Mutating an antibody Fv against a viral minor tail protein

The target is a viral minor tail protein, or possibly one domain of it: MALDVMFFENRLNKLAAYANSIGLRLRWMNEPMTLSLRVGIFELGSQEPLAEKTFEWGASSLDVERWVATVCKDYASWN

The starting antibody Fv is: VH: QVQLQQPGAELVKPGASVKLSCKASGYTSTDAFMHWVKQRPGHGLEWIGEIFTDSGDTNYNEKIQKKATLTADKSSSTAFMQLSSLTSEDSAVYYCARDDIQEKDPVWGAGTTVTVSS VL: DILLTQSPAILSVSPGERVSFSCRASQSVDRLLHWYQQRTNGSPRLLIKYVSKSVSGIPSRFSGSGSGTDFTLSINSVESEDIANYYCQQDDSSPLTFGSGTKLEIK

Co-folded model of the target and the binder:
Amino acid sequence: MALDVMFFENRLNKLAAYANSIGLRLRWMNEPMTLSLRVGIFELGSQEPLAEKTFEWGASSLDVERWVATVCKDYASWN
Amino acid sequence: QVQLQQPGAELVKPGASVKLSCKASGYTSTDAFMHWVKQRPGHGLEWIGEIFTDSGDTNYNEKIQKKATLTADKSSSTAFMQLSSLTSEDSAVYYCARDDIQEKDPVWGAGTTVTVSS
Amino acid sequence: DILLTQSPAILSVSPGERVSFSCRASQSVDRLLHWYQQRTNGSPRLLIKYVSKSVSGIPSRFSGSGSGTDFTLSINSVESEDIANYYCQQDDSSPLTFGSGTKLEIK
Repeated sequence: MALDVMFFENRLNKLAAYANSIGLRLRWMNEPMTLSLRVGIFELGSQEPLAEKTFEWGASSLDVERWVATVCKDYASWN
Repeated sequence: QVQLQQPGAELVKPGASVKLSCKASGYTSTDAFMHWVKQRPGHGLEWIGEIFTDSGDTNYNEKIQKKATLTADKSSSTAFMQLSSLTSEDSAVYYCARDDIQEKDPVWGAGTTVTVSS
Repeated sequence: DILLTQSPAILSVSPGERVSFSCRASQSVDRLLHWYQQRTNGSPRLLIKYVSKSVSGIPSRFSGSGSGTDFTLSINSVESEDIANYYCQQDDSSPLTFGSGTKLEIK
């Protein structure tokens, strides 16, 4: 997959909207020096991530999307 | 309430291919991961892969990716798994399971028993 | 791949006894560990999600605990309908993996 395609921005933005709806903020950063994508999930107003994970650029975009969805659903199950 | 329908059994010859179906009904969201899971007699559960039904994007377990091809047809709410070059080790029950990105709990099909007769 | 090792392979108990199922992960799966029941000829049935969160429709005698790499499913008073195989499952990392399983038998 091409690097730009790995982010799948439309689906990540949809997940970010879901996260915001339950009081979370999704952030991601492409790390070219390590050929990776770093993803963080934060409670609103917090500088420390609730969860974070790094994915290699060769990873499936579904790995990222599933992990984000799963973390958000875990958080939602307590609130 | 979401339900997943799978055919009960498939009898196939070695070397052939089979296409298994998983039809969803009663769901309230279109954005879901459809998972496929293999269970051989006397063995545990093995994850084959997943497909996101909206985009058709797939993710496979690398150990078994060469056997399975996942597709989805949004118009019929049906996911498919094609297994190719079948051997006796592919004789198993194959489950589909649906995990909505916002729904609480996954739903499982009843499974399709594939028998490869040599 | 994250290996989930369940022990023992078979538990044999009398009705009304408390039983615990062990699941050990080869690396941390944080809280992304779930428990399934599978009766003979049945599909997997979710019992406990996110280590300890109850699932609608599941009897309150089922509970879960643990963190990181060591997890436990408990039934505080075993009933005859609990005869089944029990699996832990992680969705922290790809590929998704299931535990080796523990069969529950009633004496």

The site is mostly helical. One target helix presents Arg11, Lys14 and Tyr18, and another runs from Ser61 to Trp78. Charges pair across the starting interface: VH Asp57 with Arg11, VH Glu50 with Arg66, VH Asp99 with Lys73, VL Arg31 with Asp74, and VL Asp92 with the target's strand residue Lys53.

Binder residues are marked VH or VL, and unmarked residues are the target's. Numbering is sequential along each chain and follows no antibody scheme. All structures and binding outcomes here are computed, not measured. Each mutant is made from, and compared with, the best design so far, called the parent.

1. Problem: What happens to predicted binding in the VH D31Y mutant? Solution: It likely goes down. In CDR-H1, VH Asp31 only grazes Lys14, whereas tyrosine lies against it. VH Ile101 also gains contact with Leu15, but VL Lys53 loses its hydrogen bond to the Ser77 backbone. The ring may be a poor trade for a negative charge near Arg11 and Lys14. The parent stays.

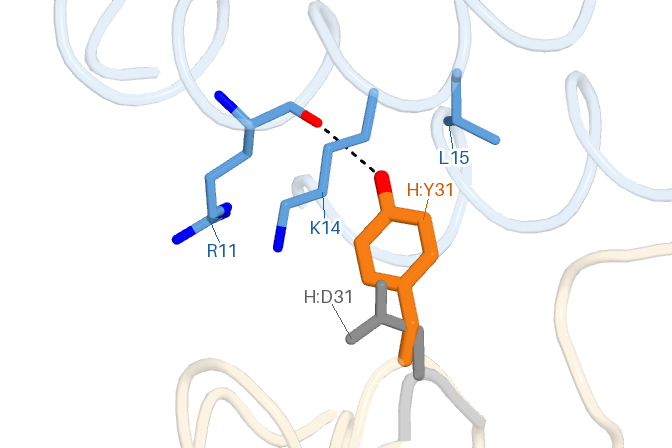
VH D31Y with target Arg11, Lys14 and Leu15, showing the old side chain in gray, the new in orange and the target's residues in blue. These views use one predicted model apiece and draw its polar contacts as dashes; the discussion ignores those that don't recur across predictions.

2. Problem: What is the predicted binding verdict on VH T58K with VL L32A? Solution: Unfavorable, with weaker binding expected. In the parent, VH Thr58 of CDR-H2 brushes Ser60 and Leu62, while VL Leu32 of CDR-L1 rests on Thr70. The mutant cannot be placed reliably on the target. Alanine may leave a gap at Thr70, but the lysine could also be responsible. Neither is kept.

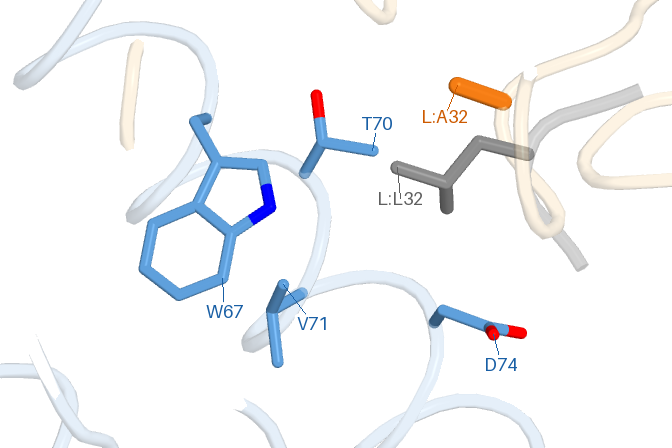
VL L32A with target Trp67, Thr70, Val71 and Asp74.

3. Problem: Given VL L32N and VL S94R, would the binder be expected to hold on more firmly? Solution: No, much less firmly, and the modelled complex is uncertain. Asparagine puts a polar group where leucine meets Thr70. In CDR-L3, arginine replaces a small serine that hydrogen-bonds to Asp63, and it might crowd or repel nearby Arg66. Either could hurt, and both are dropped.

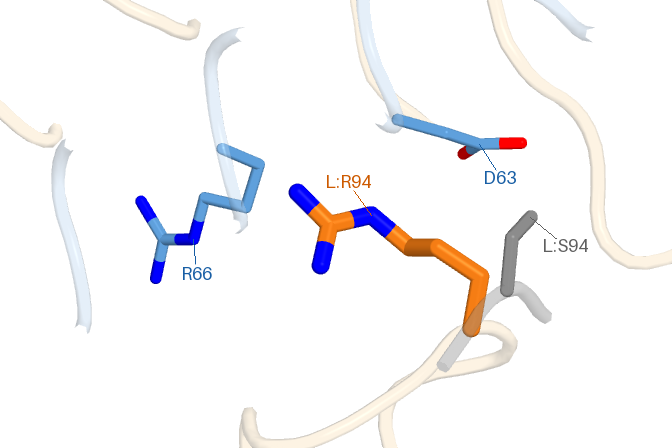
VL S94R with target Asp63 and Arg66.

4. Problem: In short, what is the expected effect of VL Y50F? Solution: It is expected to enhance binding. In CDR-L2, VL Tyr50 lies against Lys73 and Asp74. Phenylalanine keeps these contacts and adds Thr70. Elsewhere, VH Asp31 settles against Lys14, and VH Ser55 loses its hydrogen bond to Arg11. Removing the hydroxyl plausibly lets the ring sit better against the helix. This mutant becomes the parent.

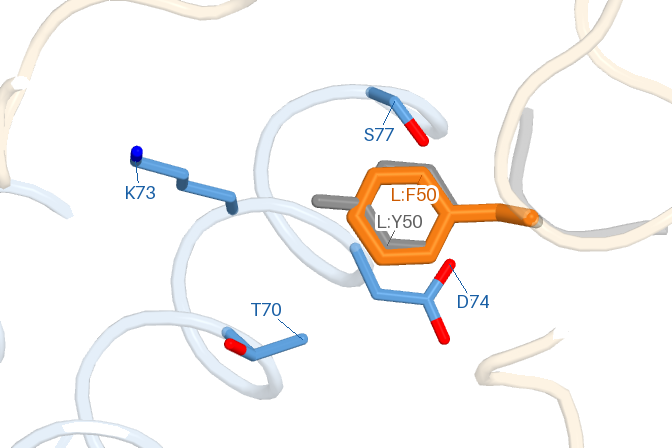
VL Y50F with target Thr70, Lys73, Asp74 and Ser77.

5. Problem: What happens to predicted binding with VH F33Y and VL K53L? Solution: It likely falls sharply. VH Phe33 in CDR-H1 covers Glu65 and Arg66, but tyrosine retains only Arg66. In CDR-L2, leucine still touches Trp78 but loses the lysine's contact and backbone hydrogen bond with Ser77. VH Gln102 also leaves Tyr18, among other losses, suggesting a wider disturbance that cannot be assigned to either mutation. The parent stays.

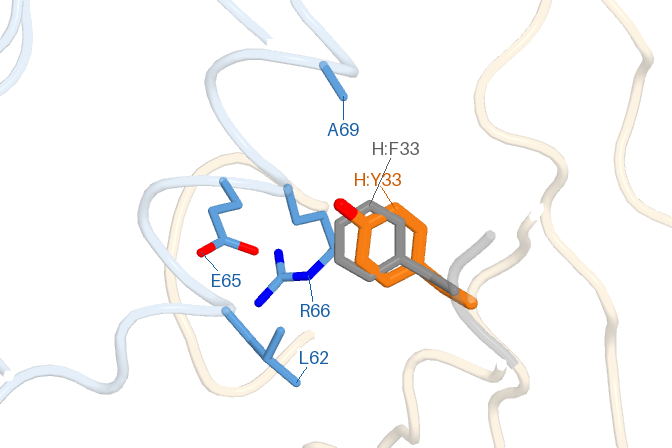
VH F33Y with target Leu62, Glu65, Arg66 and Ala69.

6. Problem: What is the predicted verdict on VH K104W with VL D91A? Solution: Indifferent, with no real change in binding. In CDR-H3, VH Lys104 has no lasting contact, while tryptophan reaches Lys73 and Ala76. In CDR-L3, VL Asp91 grazes Arg66 and Thr70, and alanine grazes only Thr70. Both mutations may be neutral, or they may cancel. Neither is kept.

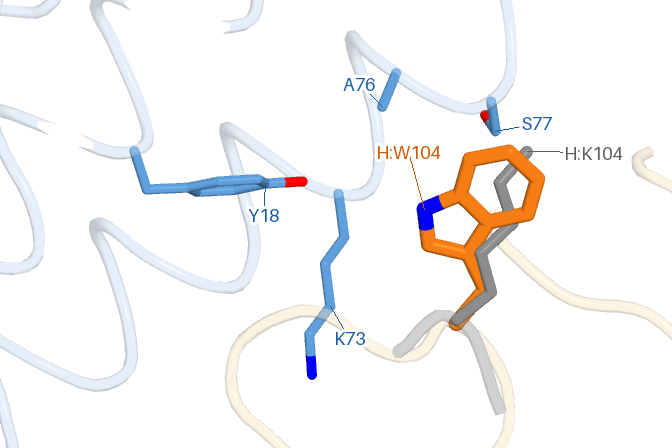
VH K104W with target Tyr18, Lys73, Ala76 and Ser77.

7. Problem: With VH E50D and VH D57E, would the modelled grip be firmer? Solution: No, less firm. Both CDR-H2 mutations preserve charge and salt bridges but alter reach. The shorter VH Asp50 still pairs with Arg66 but no longer fits snugly against it or Leu62. The longer VH Glu57 keeps Arg11 and Leu62 and adds a hydrogen bond to Ser61, but approaches the negative Glu65. Lost packing or new repulsion could explain the decline. The parent stays.

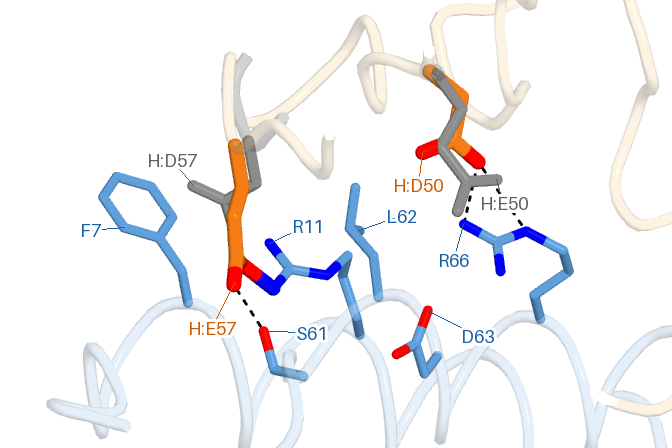
VH E50D and VH D57E with target Arg11, Ser61, Leu62, Asp63 and Arg66.

8. Problem: Briefly, what effect is expected from VH D57H with VL L96Y? Solution: They are expected to diminish binding greatly, and no dependable binding arrangement emerges. In the parent, VH Asp57 pairs with Arg11 and touches Leu62, while VL Leu96 of CDR-L3 lies against Arg66. Both replacements are bulkier rings, so crowding at either site is plausible. Both are dropped.

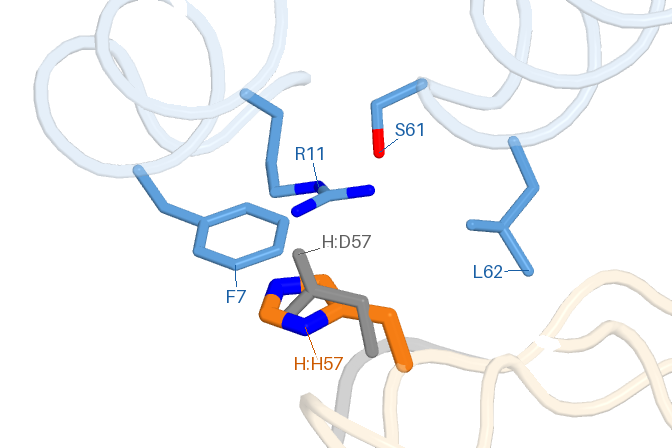
VH D57H with target Phe7, Arg11, Ser61 and Leu62.

9. Problem: What happens to predicted binding in the VL V55L mutant? Solution: It likely stays put. Neither valine nor leucine at this CDR-L2 position makes steady contact with the target, so the extra carbon presumably has nothing to engage. The parent stays.

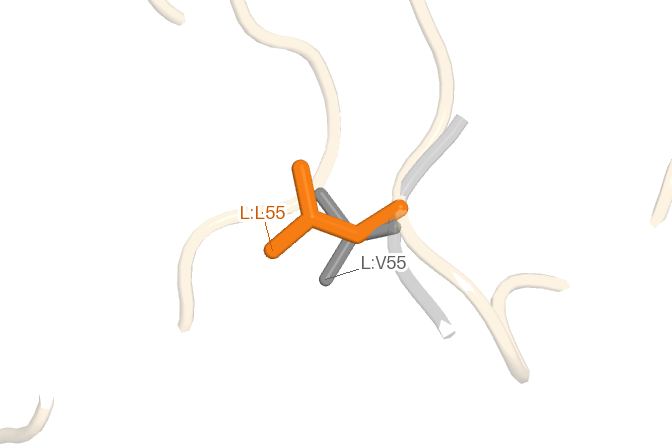
VL V55L, with no target residue near enough to be drawn.

10. Problem: What is the predicted binding verdict on VH D54S? Solution: Indifferent. VH Asp54 in CDR-H2 forms a salt bridge with Lys14, and serine has no persistent target contact. The bridge seems dispensable in this parent, perhaps because water competes well for both charges. The mutation is not kept.

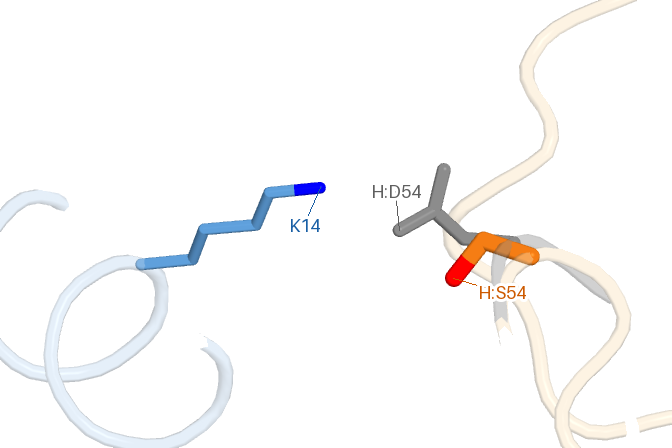
VH D54S with target Lys14.

11. Problem: Would VL L32W be expected to make the binder hold on more firmly? Solution: No, less firmly. Tryptophan extends the leucine's Thr70 contact to Val71 and Asp74, and VL Lys53 gains a salt bridge with Asp74. However, VL Arg31 leaves Trp78, and VL Ser93 loses its hydrogen bond to the target's Lys53. The large ring may gain surface by displacing its neighbors. Leucine stays.

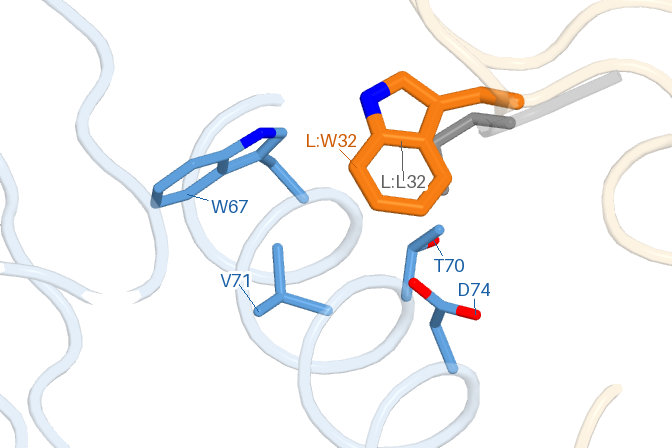
VL L32W with target Trp67, Thr70, Val71 and Asp74.

12. Problem: What is the expected effect of VL F50I? Solution: It is expected to have no real effect on binding. Of the phenylalanine's contacts with Thr70, Lys73 and Asp74, isoleucine retains only Asp74. VL Lys53 also takes over the Asp74 salt bridge from VL Arg31. Such rearrangement may compensate, and a nonpolar side chain apparently need not be aromatic here. Phenylalanine stays.

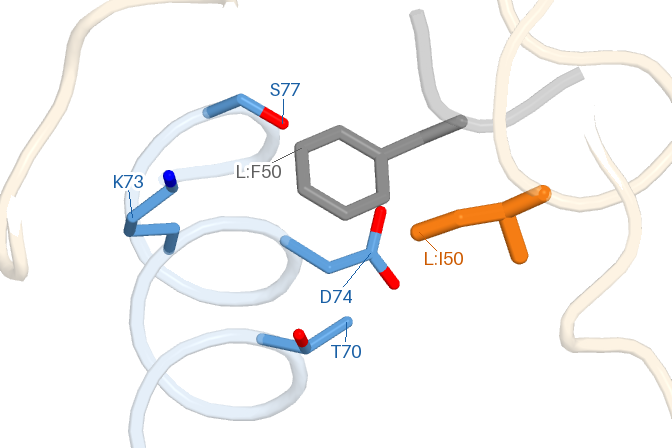
VL F50I with target Thr70, Lys73, Asp74 and Ser77.

13. Problem: What happens to predicted binding in the VH D57N mutant? Solution: It likely stays put. Asparagine has nearly the shape of aspartate without its charge, so the Leu62 contact survives while the Arg11 salt bridge goes. This suggests that fit matters more than charge at this position. The parent stays.

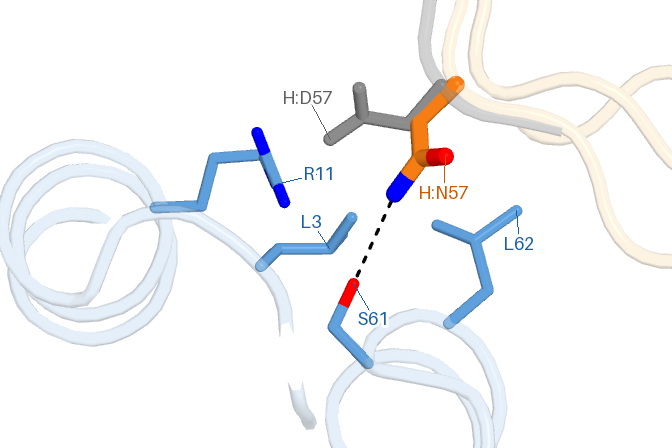
VH D57N with target Arg11, Ser61 and Leu62.

14. Problem: What is the predicted verdict on VL F50W with VL S94R? Solution: Strongly unfavorable, with much weaker binding and no trustworthy placement. Tryptophan enlarges the ring that lies on Thr70, Lys73 and Asp74, while arginine again replaces the serine bonded to Asp63. Both mutants containing VL S94R fare very poorly, which casts suspicion on it, but neither tests it alone. The parent stays.

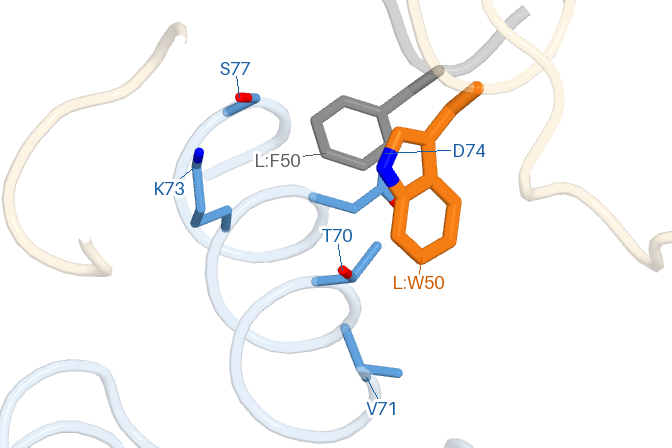
VL F50W with target Thr70, Val71, Lys73, Asp74 and Ser77.

15. Problem: Given VH F33W and VL L32Y, would the modelled hold be firmer? Solution: No, far less firm, and the binder's position is doubtful. Larger rings replace the phenylalanine on Glu65 and Arg66 and the leucine on Thr70. Crowding would agree with the VL L32W result, though either mutation could be the cause. Neither is kept.

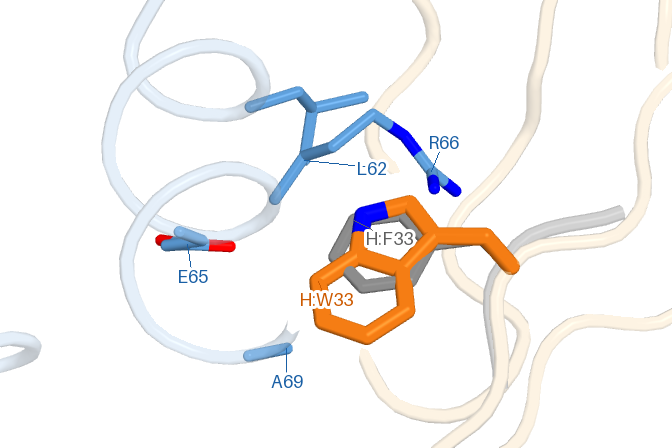
VH F33W with target Leu62, Glu65, Arg66 and Ala69.

16. Problem: In short, what effect is expected from VH F52S with VH D100E? Solution: They are expected to enhance binding. In this parent, VH Phe52 of CDR-H2 only skims Leu62, and serine lightly touches Arg11 and Leu62. In CDR-H3, glutamate preserves the backbone hydrogen bond to Lys73. Meanwhile, Arg11 swaps its salt bridge with VH Asp57 for bridges with VH Asp31 and VH Asp54, and VH Asp31 releases Lys14. Removing the ring may make room for this arrangement, but neither mutation is isolated. Both enter the new parent, in which VH Asp57 sits near Glu65.

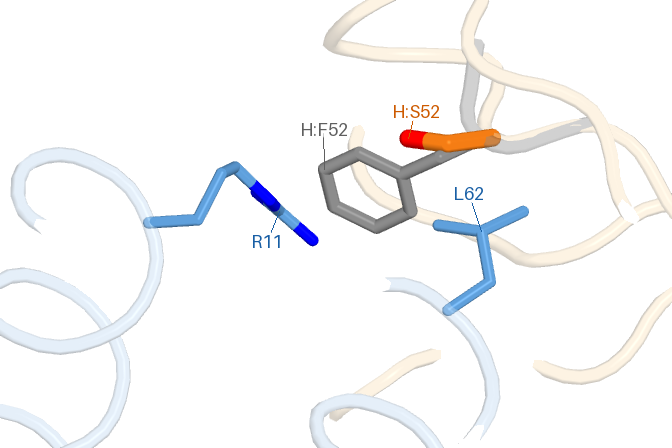
VH F52S with target Arg11 and Leu62.

17. Problem: What happens to predicted binding with VL K53E and VL D92Q? Solution: It likely stays put. VL Lys53 lies against Ser77 and Trp78, whereas glutamate hydrogen-bonds to Trp78 but approaches the like-charged Asp74. In CDR-L3, glutamine trades the aspartate's salt bridge with the target's Lys53 for a backbone hydrogen bond to that residue and a hydrogen bond to Trp67. Gains and losses appear to balance. The parent stays.

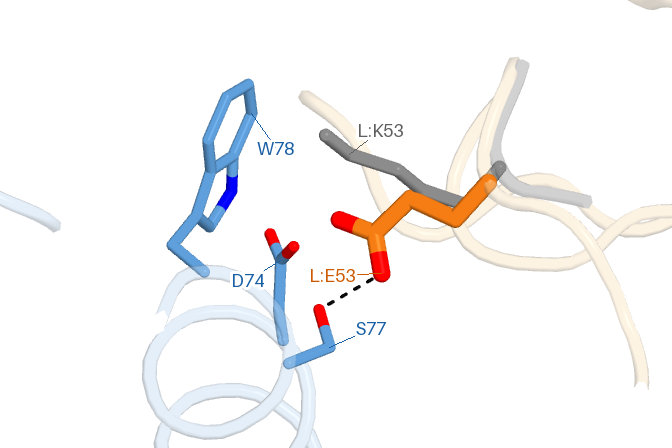
VL K53E with target Asp74, Ser77 and Trp78.

18. Problem: What is the predicted verdict on VH D57T with VL D91Q? Solution: Favorable, with stronger binding expected. Threonine keeps the Leu62 contact and removes a negative charge beside Glu65. Where VL Asp91 only grazes Arg66 and Thr70, the longer glutamine nestles against Thr70 and hydrogen-bonds to it. Both changes make chemical sense, though their contributions cannot be separated. Both are carried forward.

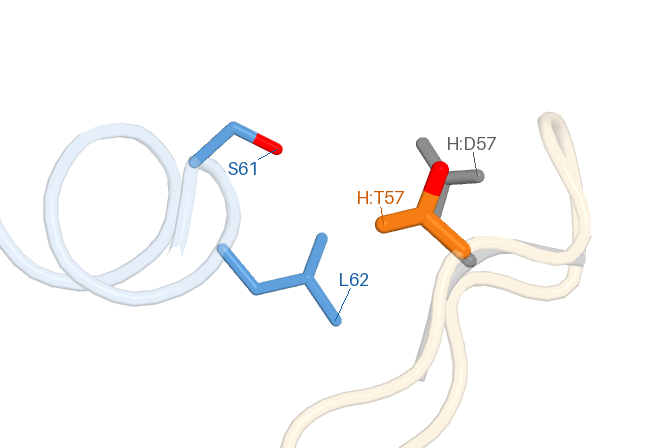
VH D57T with target Ser61 and Leu62.

Mutant 18 is the best design overall. It carries VH F52S, D57T and D100E with VL Y50F and D91Q, and is predicted to bind far better than the start, through a confidently modelled interface.

Its sequence is: VH: QVQLQQPGAELVKPGASVKLSCKASGYTSTDAFMHWVKQRPGHGLEWIGEISTDSGTTNYNEKIQKKATLTADKSSSTAFMQLSSLTSEDSAVYYCARDEIQEKDPVWGAGTTVTVSS VL: DILLTQSPAILSVSPGERVSFSCRASQSVDRLLHWYQQRTNGSPRLLIKFVSKSVSGIPSRFSGSGSGTDFTLSINSVESEDIANYYCQQQDSSPLTFGSGTKLEIK

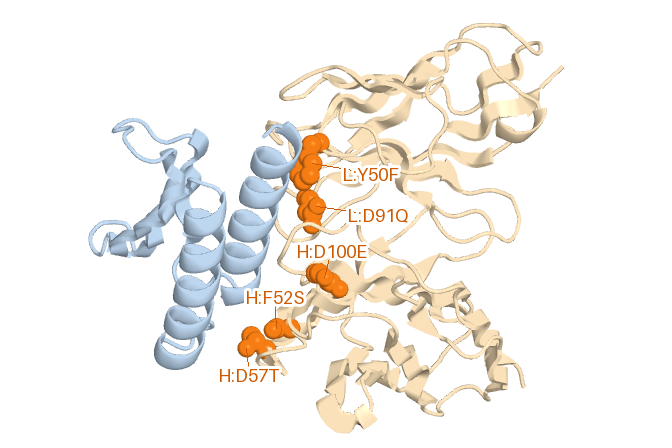
The final complex, with the target in pale blue, the binder in pale orange and side chains that differ from the start as orange spheres.

What does this target want from a binder? Along the helix bearing Arg66 and Thr70, the predictions favor moderately sized nonpolar side chains: VH Phe33 over Glu65 and Arg66, VL Leu96 on Arg66, VL Leu32 on Thr70, and phenylalanine or isoleucine at VL position 50. The best model adds polar partners, with VL Gln91 at Thr70 and VL Ser94 at Asp63.

Opposite charges surround these contacts. VH Glu50 meets Arg66, VH Asp99 meets Lys73, VL Arg31 meets Asp74, and VL Asp92 meets the target's Lys53, although not every bridge is tested or appears essential. At Arg11, the favored arrangement uses VH Asp31 and VH Asp54, alongside a small VH Ser52 and a neutral VH Thr57 against Leu62.

The predictions argue against tyrosine at VH position 31 and tryptophan at VL position 32, and prefer VL position 50 without the tyrosine hydroxyl. More tentatively, since the evidence comes from paired mutations, they discourage larger rings at VH position 33, bulky residues at VL positions 94 and 96, and an acid pointing toward Glu65. Throughout, a good fit appears to count for more than added contact.